Shaping a nanobody against a YopX family protein

The nanobody covers a mixed surface on its target, a YopX family protein from Streptococcus. Strands and loops form a hydrophobic patch of valines, isoleucine and tryptophan, bordered by acidic side chains and a glutamate-rich tail. Nothing here is measured in a lab: structures and outcomes alike are computed predictions.

Target sequence: MTIPKFRAWFKQGSKMVNVATIDFLEKEVKSHANVMYSFDEIELMQSTGLVDENGKEVFEGDIVKLFDKDLYVVEWSSQEASYKLIPVDKQWSDCYFSNYENITKIIEVIGNVWENQELVEED

Starting nanobody: QVQLVESGGGLVQAGDSLRLACAASGITIGSYNMGWFRQAPGKEREYIARITRKKGSTYYADSVKGRYTISRDNAKNTAYLQMNSLKPEDTANYYCAAATLIFFYRFPGLAPYWGQGTQVTVSS

Modelled complex:
Amino acid sequence: MTIPKFRAWFKQGSKMVNVATIDFLEKEVKSHANVMYSFDEIELMQSTGLVDENGKEVFEGDIVKLFDKDLYVVEWSSQEASYKLIPVDKQWSDCYFSNYENITKIIEVIGNVWENQELVEED
Amino acid sequence: QVQLVESGGGLVQAGDSLRLACAASGITIGSYNMGWFRQAPGKEREYIARITRKKGSTYYADSVKGRYTISRDNAKNTAYLQMNSLKPEDTANYYCAAATLIFFYRFPGLAPYWGQGTQVTVSS
């Protein structure tokens, strides 16, 4: 059984935290540093359950380099029940994880859309 | 205090046009990416269109491409959505949003500012 992993973006503090517990009754998360955040203070993100070519875990909202070239953002598509890569450069098309035999061998996580805004901003 | 206020919604017939407006106060919209979203009852909120803060480039969801046009008037601090050839499936509550991050159209939590919505109803 694979246990899902989460991280959370703390909005007021502009920082990413690794989630240790989620309390659905109290609508709170706790970090590994034993700090509590209400659901209203955070944006919660789930791991894809996959790792990149360097063994780094891949989360929703991660910025990845595909084939050591162009940048994409990882997004869950509930319509297709699949993860997809959204191009930073809109000249390229969306890609699905299922389009590739071994996605983990061709992507490298280099940041995420909360912490690394400079990677996804236009000039 | 930042406020986005949508207007221009209403009841129209299929094939009609409407122009929505999103009047902003407390921010200068030229410093933000502006976007339109819609939500029909029982469905998830759907991205419609966005206009980028620097170049003013426009992008559209496939469901509305060719029928909708997003624009802005920086002097009036207002963004617009021109909706042509309306269909019953366009019936929804329409929201505008402002964000500095371009990927707010995929991750709505990146947008700190939202309007309260304006209802568009298209009858056949």

Numbering runs sequentially along each chain, without an antibody scheme. At the start, the binder's CDR3 loop lays Phe103, Phe107 and Leu110 across the patch, while CDR2 meets the tail. Each design is built on, and compared with, the best so far, called the incumbent.

1. Q: What does K54W do in CDR2? A: It is predicted to weaken binding. Binder Lys54 rests against target Asp123, and the tryptophan version cannot be placed reliably. A flexible, positive side chain probably suits the acidic tail better than a bulky ring.

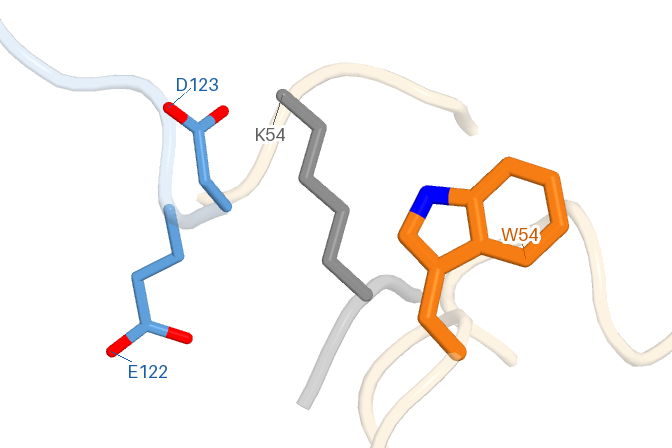
K54W beside target Glu122 and Asp123, with the old side chain gray, the new one orange and target residues blue. Each close-up shows one of several predicted models, with close polar atoms joined by dashes; a bond that most other predictions lack is treated as absent in the text.

2. Q: How does Y105H fare in CDR3? A: The predicted effect is negative. Binder Tyr105 hydrogen-bonds to target Lys90. The shorter histidine may not reach, though its modelled position is too uncertain to tell.

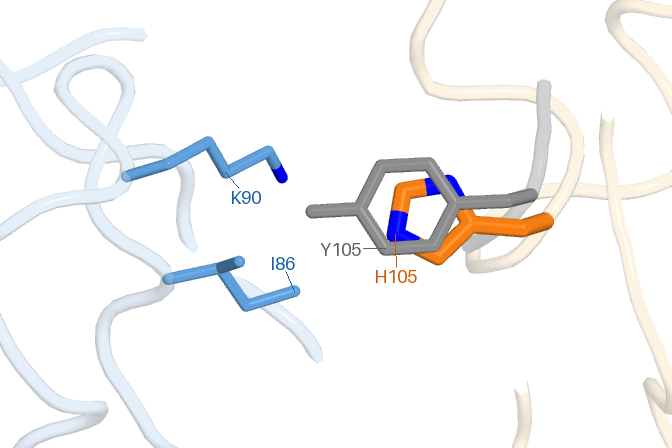
Y105H near target Ile86 and Lys90.

3. Q: What about Y59I in CDR2, with F103Y and R106K in CDR3? A: Together they are predicted to weaken binding. In the incumbent, Tyr59 touches target Lys90, Phe103 sits in the hydrophobic patch, and Arg106 forms salt bridges with target Glu75 and Asp94. The new design has no dependable docking arrangement, and the blame cannot be divided.

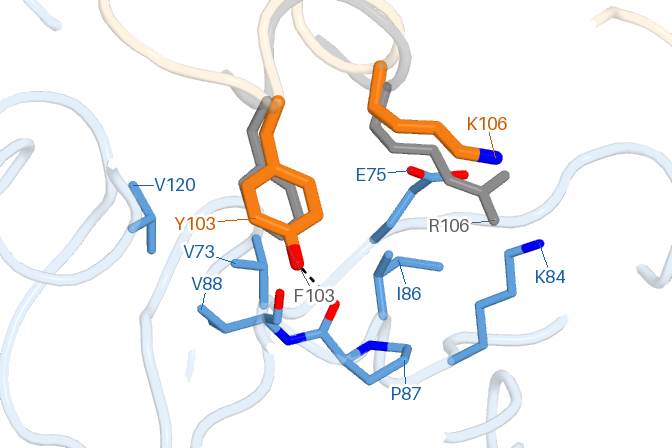
F103Y and R106K among target Val73, Glu75, Lys84 and Ile86.

4. Q: What happens when CDR3 takes L101F, F103Y and F107Y? A: Predicted binding weakens. Binder Leu101 originally meets target Gln117, and both phenylalanines touch target Val73. Added bulk and hydroxyls may fit poorly here, but the complex is uncertain and no change is isolated.

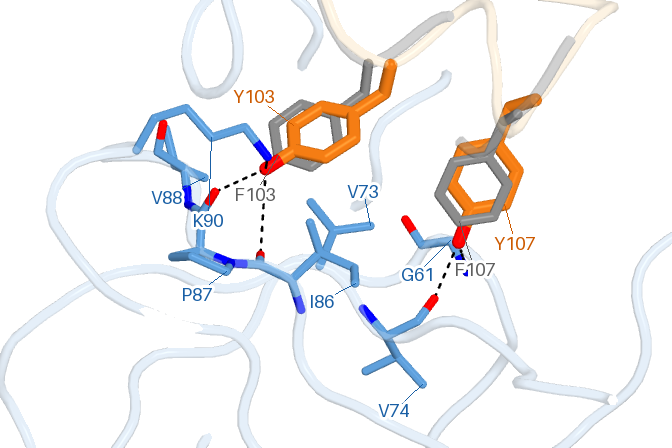
F107Y and F103Y near target Gly61, Val73, Ile86 and Val88.

5. Q: And K55G in CDR2, with G109P and P112D in CDR3? A: The predicted effect is negative, so the start remains the incumbent. Binder Gly109 only grazes target Glu43, and the other two positions have no lasting contact. The new design finds no clear placement, which these sparse contacts do not explain.

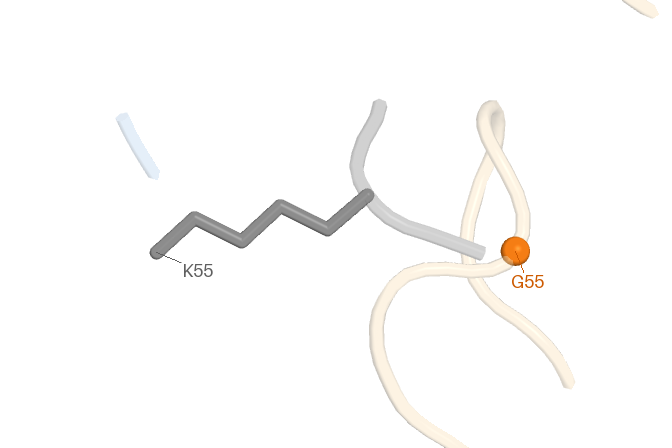
K55G laid onto the earlier design's pose, with no target residue close enough to draw.

6. Q: What does N33T do in CDR1? A: It is predicted to strengthen binding greatly and is carried forward. Binder Asn33 has no stable contact, and Thr33 merely brushes target Glu122. Elsewhere, binder Arg53 gains contact with that glutamate, while binder Thr100 hydrogen-bonds to target Glu121 and pairs backbones with target Glu122. Binder Arg106 loses its bridge to target Asp94. The threonine may act indirectly, settling neighbouring loops against the tail.

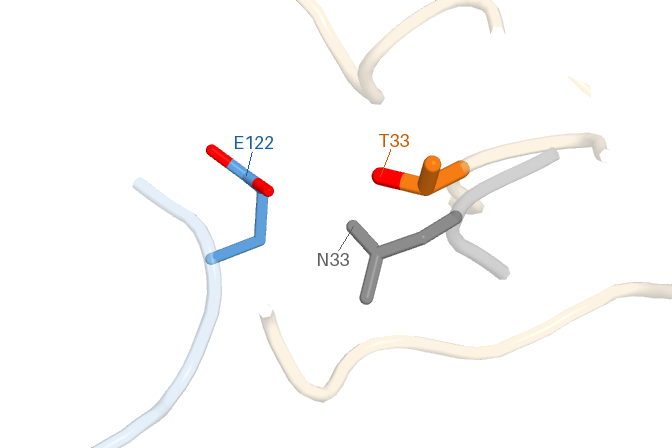
N33T beside target Glu122.

7. Q: How does T100K fare in CDR3? A: The predicted effect is strongly negative. Binder Lys100 keeps the backbone bond to target Glu122 but loses the hydrogen bond to target Glu121, while binder Arg106 regains target Asp94. A short polar side chain seems to matter more here than complementary charge.

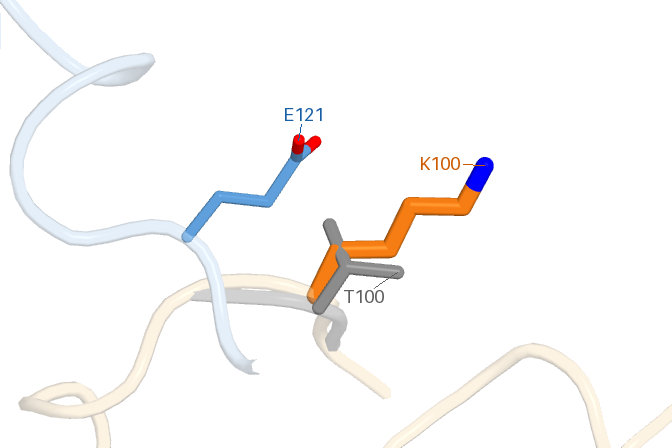
T100K beside target Glu121.

8. Q: What about I102M in CDR3? A: Predicted binding is essentially unchanged, and the incumbent stays. Like isoleucine, methionine lies along target Val120, Glu121 and Glu122, with a backbone bond to the valine. It also reaches target Val88 and Lys90, to no evident benefit.

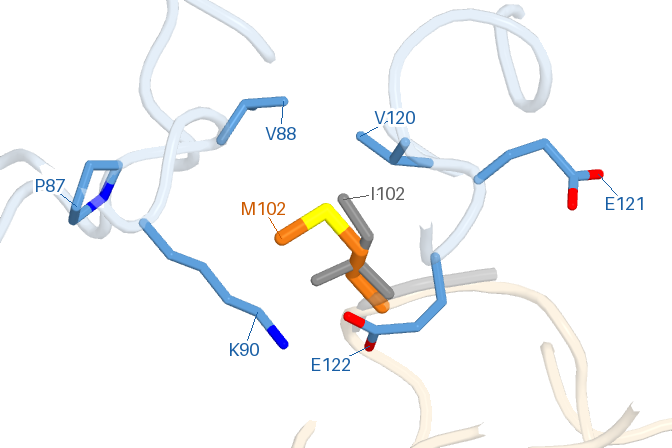
I102M among target Val88, Lys90, Val120 and Glu122.

9. Q: What follows from L110F in CDR3? A: It is predicted to weaken binding sharply. Binder Leu110 nestles against target Val113 and Trp114, whereas the phenylalanine design has no trustworthy placement. The rigid ring may be too large for this spot.

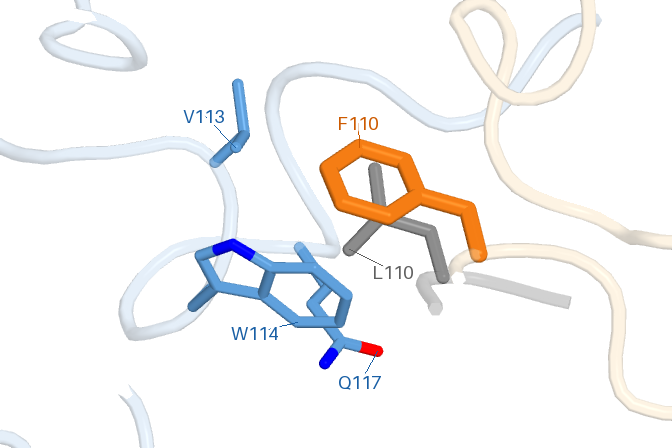
L110F near target Val113, Trp114 and Gln117.

10. Q: How does G109S fare in CDR3? A: The predicted effect is strongly positive, making this the incumbent. Glycine only skims target Glu43 and Trp114. Serine hydrogen-bonds to both, adds a backbone bond to that glutamate and touches target Lys11, plausibly anchoring the loop with its small hydroxyl-bearing side chain. Other contacts shift too: binder Arg106 moves its salt bridge from target Glu75 to Glu60, and binder Tyr105 bonds to the freed glutamate. Binder Leu101 gains target Val120, while binder Phe107 leaves target Val73.

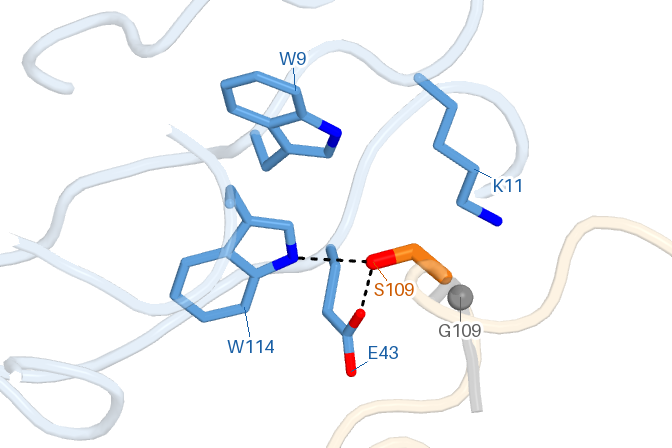
G109S among target Trp9, Lys11, Glu43 and Trp114.

11. Q: What happens with L101N, I102M and P108L in CDR3? A: They are predicted to strengthen binding, and all three join the incumbent. Binder Asn101 trades leucine's contacts with target Gln117, Val120 and Glu121 for a hydrogen bond to the backbone of target Val113. Binder Met102 adds target Lys90. Binder Leu108 bonds through its backbone to target Glu43, which proline, lacking an amide hydrogen, only grazes. Binder Phe103 also swaps target Val88 for Val113. Since I102M alone is neutral in design 8, the new bonds may be responsible, but no single change can be credited.

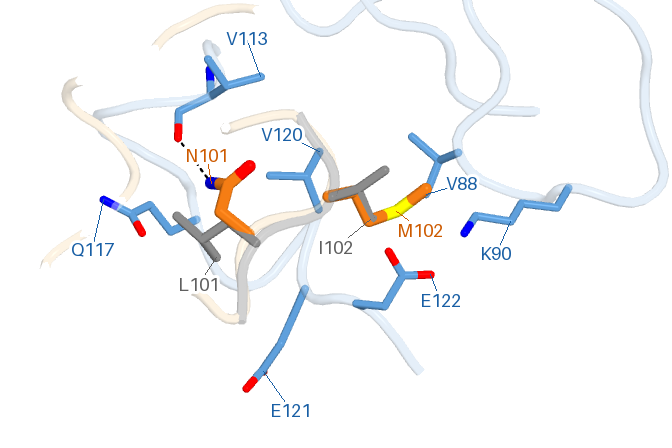
I102M and L101N near target Lys90, Val113, Gln117 and Val120.

12. Q: What does F107Y do alone in CDR3? A: Predicted binding weakens. Tyrosine keeps the ring's contacts with target Glu60, Gly61, Val113 and Trp114 and hydrogen-bonds to the first, but loses target Glu43. The new bond may not repay the cost of stripping water from a hydroxyl.

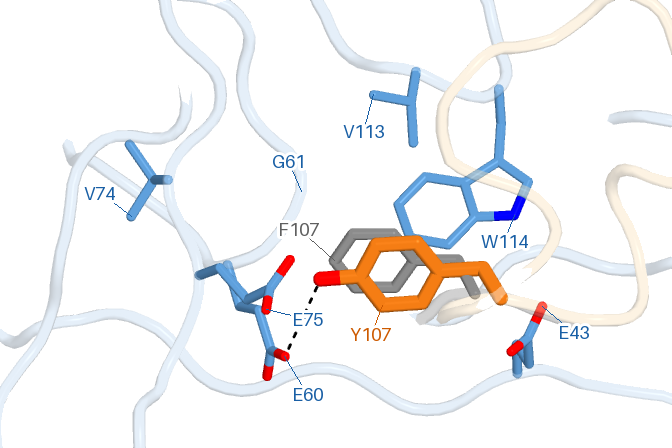
F107Y among target Glu43, Glu60, Gly61 and Trp114.

13. Q: And F103M in CDR3? A: The predicted effect is negative. Methionine retains target Val73, Ile86 and Val113 but exchanges target Val120 for Glu75. Binder Arg50 gains a salt bridge to target Glu122, and binder Met102 loses target Glu121. A flat ring probably fills this hydrophobic patch better than a flexible chain.

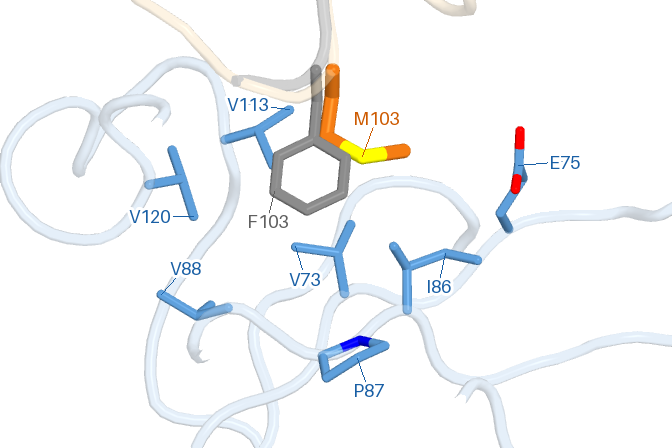
F103M among target Val73, Glu75, Ile86, Val113 and Val120.

14. Q: How does S109Y fare in CDR3? A: It is predicted to weaken binding greatly. Tyrosine hydrogen-bonds to target Lys11 and still touches target Glu43, but serine's bonds to target Glu43 and Trp114 disappear. The ring likely holds the hydroxyl too far out to preserve them.

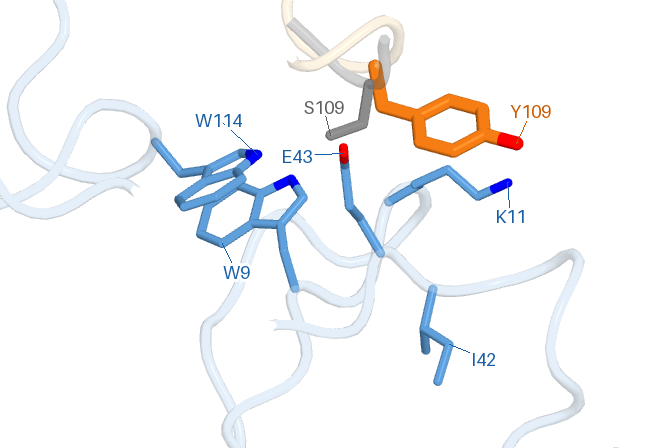
S109Y near target Lys11, Glu43 and Trp114.

15. Q: What does T52R do in CDR2? A: Its predicted effect is negative. Arginine keeps threonine's contact with target Glu122 and adds a salt bridge, while binder Thr33 gains a hydrogen bond to the same glutamate. These apparently favorable contacts do not explain the result.

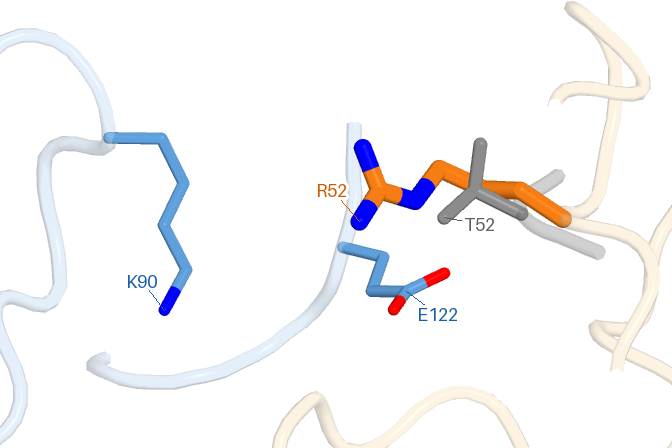
T52R beside target Lys90 and Glu122.

16. Q: What about L110M in CDR3? A: Binding is predicted to weaken. Methionine keeps target Val113 and Trp114 and reaches target Gln117, but binder Phe103 loses target Val113. Taken with L110F, this suggests that leucine's compact, branched shape matters beyond being hydrophobic.

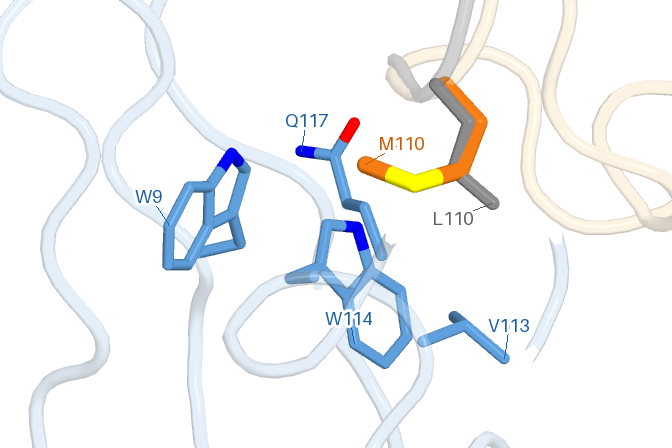
L110M near target Val113, Trp114 and Gln117.

The best overall is design 11, which carries N33T, L101N, I102M, P108L and G109S. Its interface is modelled with confidence, and its predicted binding is far stronger than the start's.

Final nanobody: QVQLVESGGGLVQAGDSLRLACAASGITIGSYTMGWFRQAPGKEREYIARITRKKGSTYYADSVKGRYTISRDNAKNTAYLQMNSLKPEDTANYYCAAATNMFFYRFLSLAPYWGQGTQVTVSS

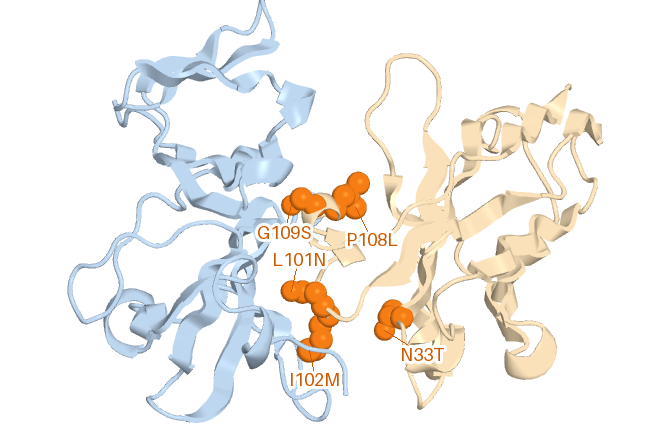
The final complex, with the target pale blue, the binder pale orange and side chains that differ from the start as orange spheres.

The predictions favor a binder whose CDR3 fits the hydrophobic patch closely. That means Phe103 against target Val73, Ile86, Val113 and Val120, with binder Phe107 and Leu110 over target Val113 and Trp114. Binder position 102 accepts isoleucine or methionine.

Around that core, they favor short polar side chains and backbone hydrogen bonds. Binder Ser109 and the Leu108 backbone hold target Glu43, binder Asn101 meets the backbone of target Val113, and binder Thr100 and Met102 pair backbones with the tail, apparently helped by threonine at binder position 33. Binder Arg53 and Arg106 supply salt bridges to target Glu121 and Glu60 respectively, and binder Tyr105 bonds to target Glu75.

On the binder, the predictions argue against the bulky rings tried at 54, 109 and 110, methionine at 103 or 110, histidine at 105 and a hydroxyl on the ring at 107. They also disfavor long, positive side chains in place of Thr52 or Thr100, however inviting the target's acidic tail looks.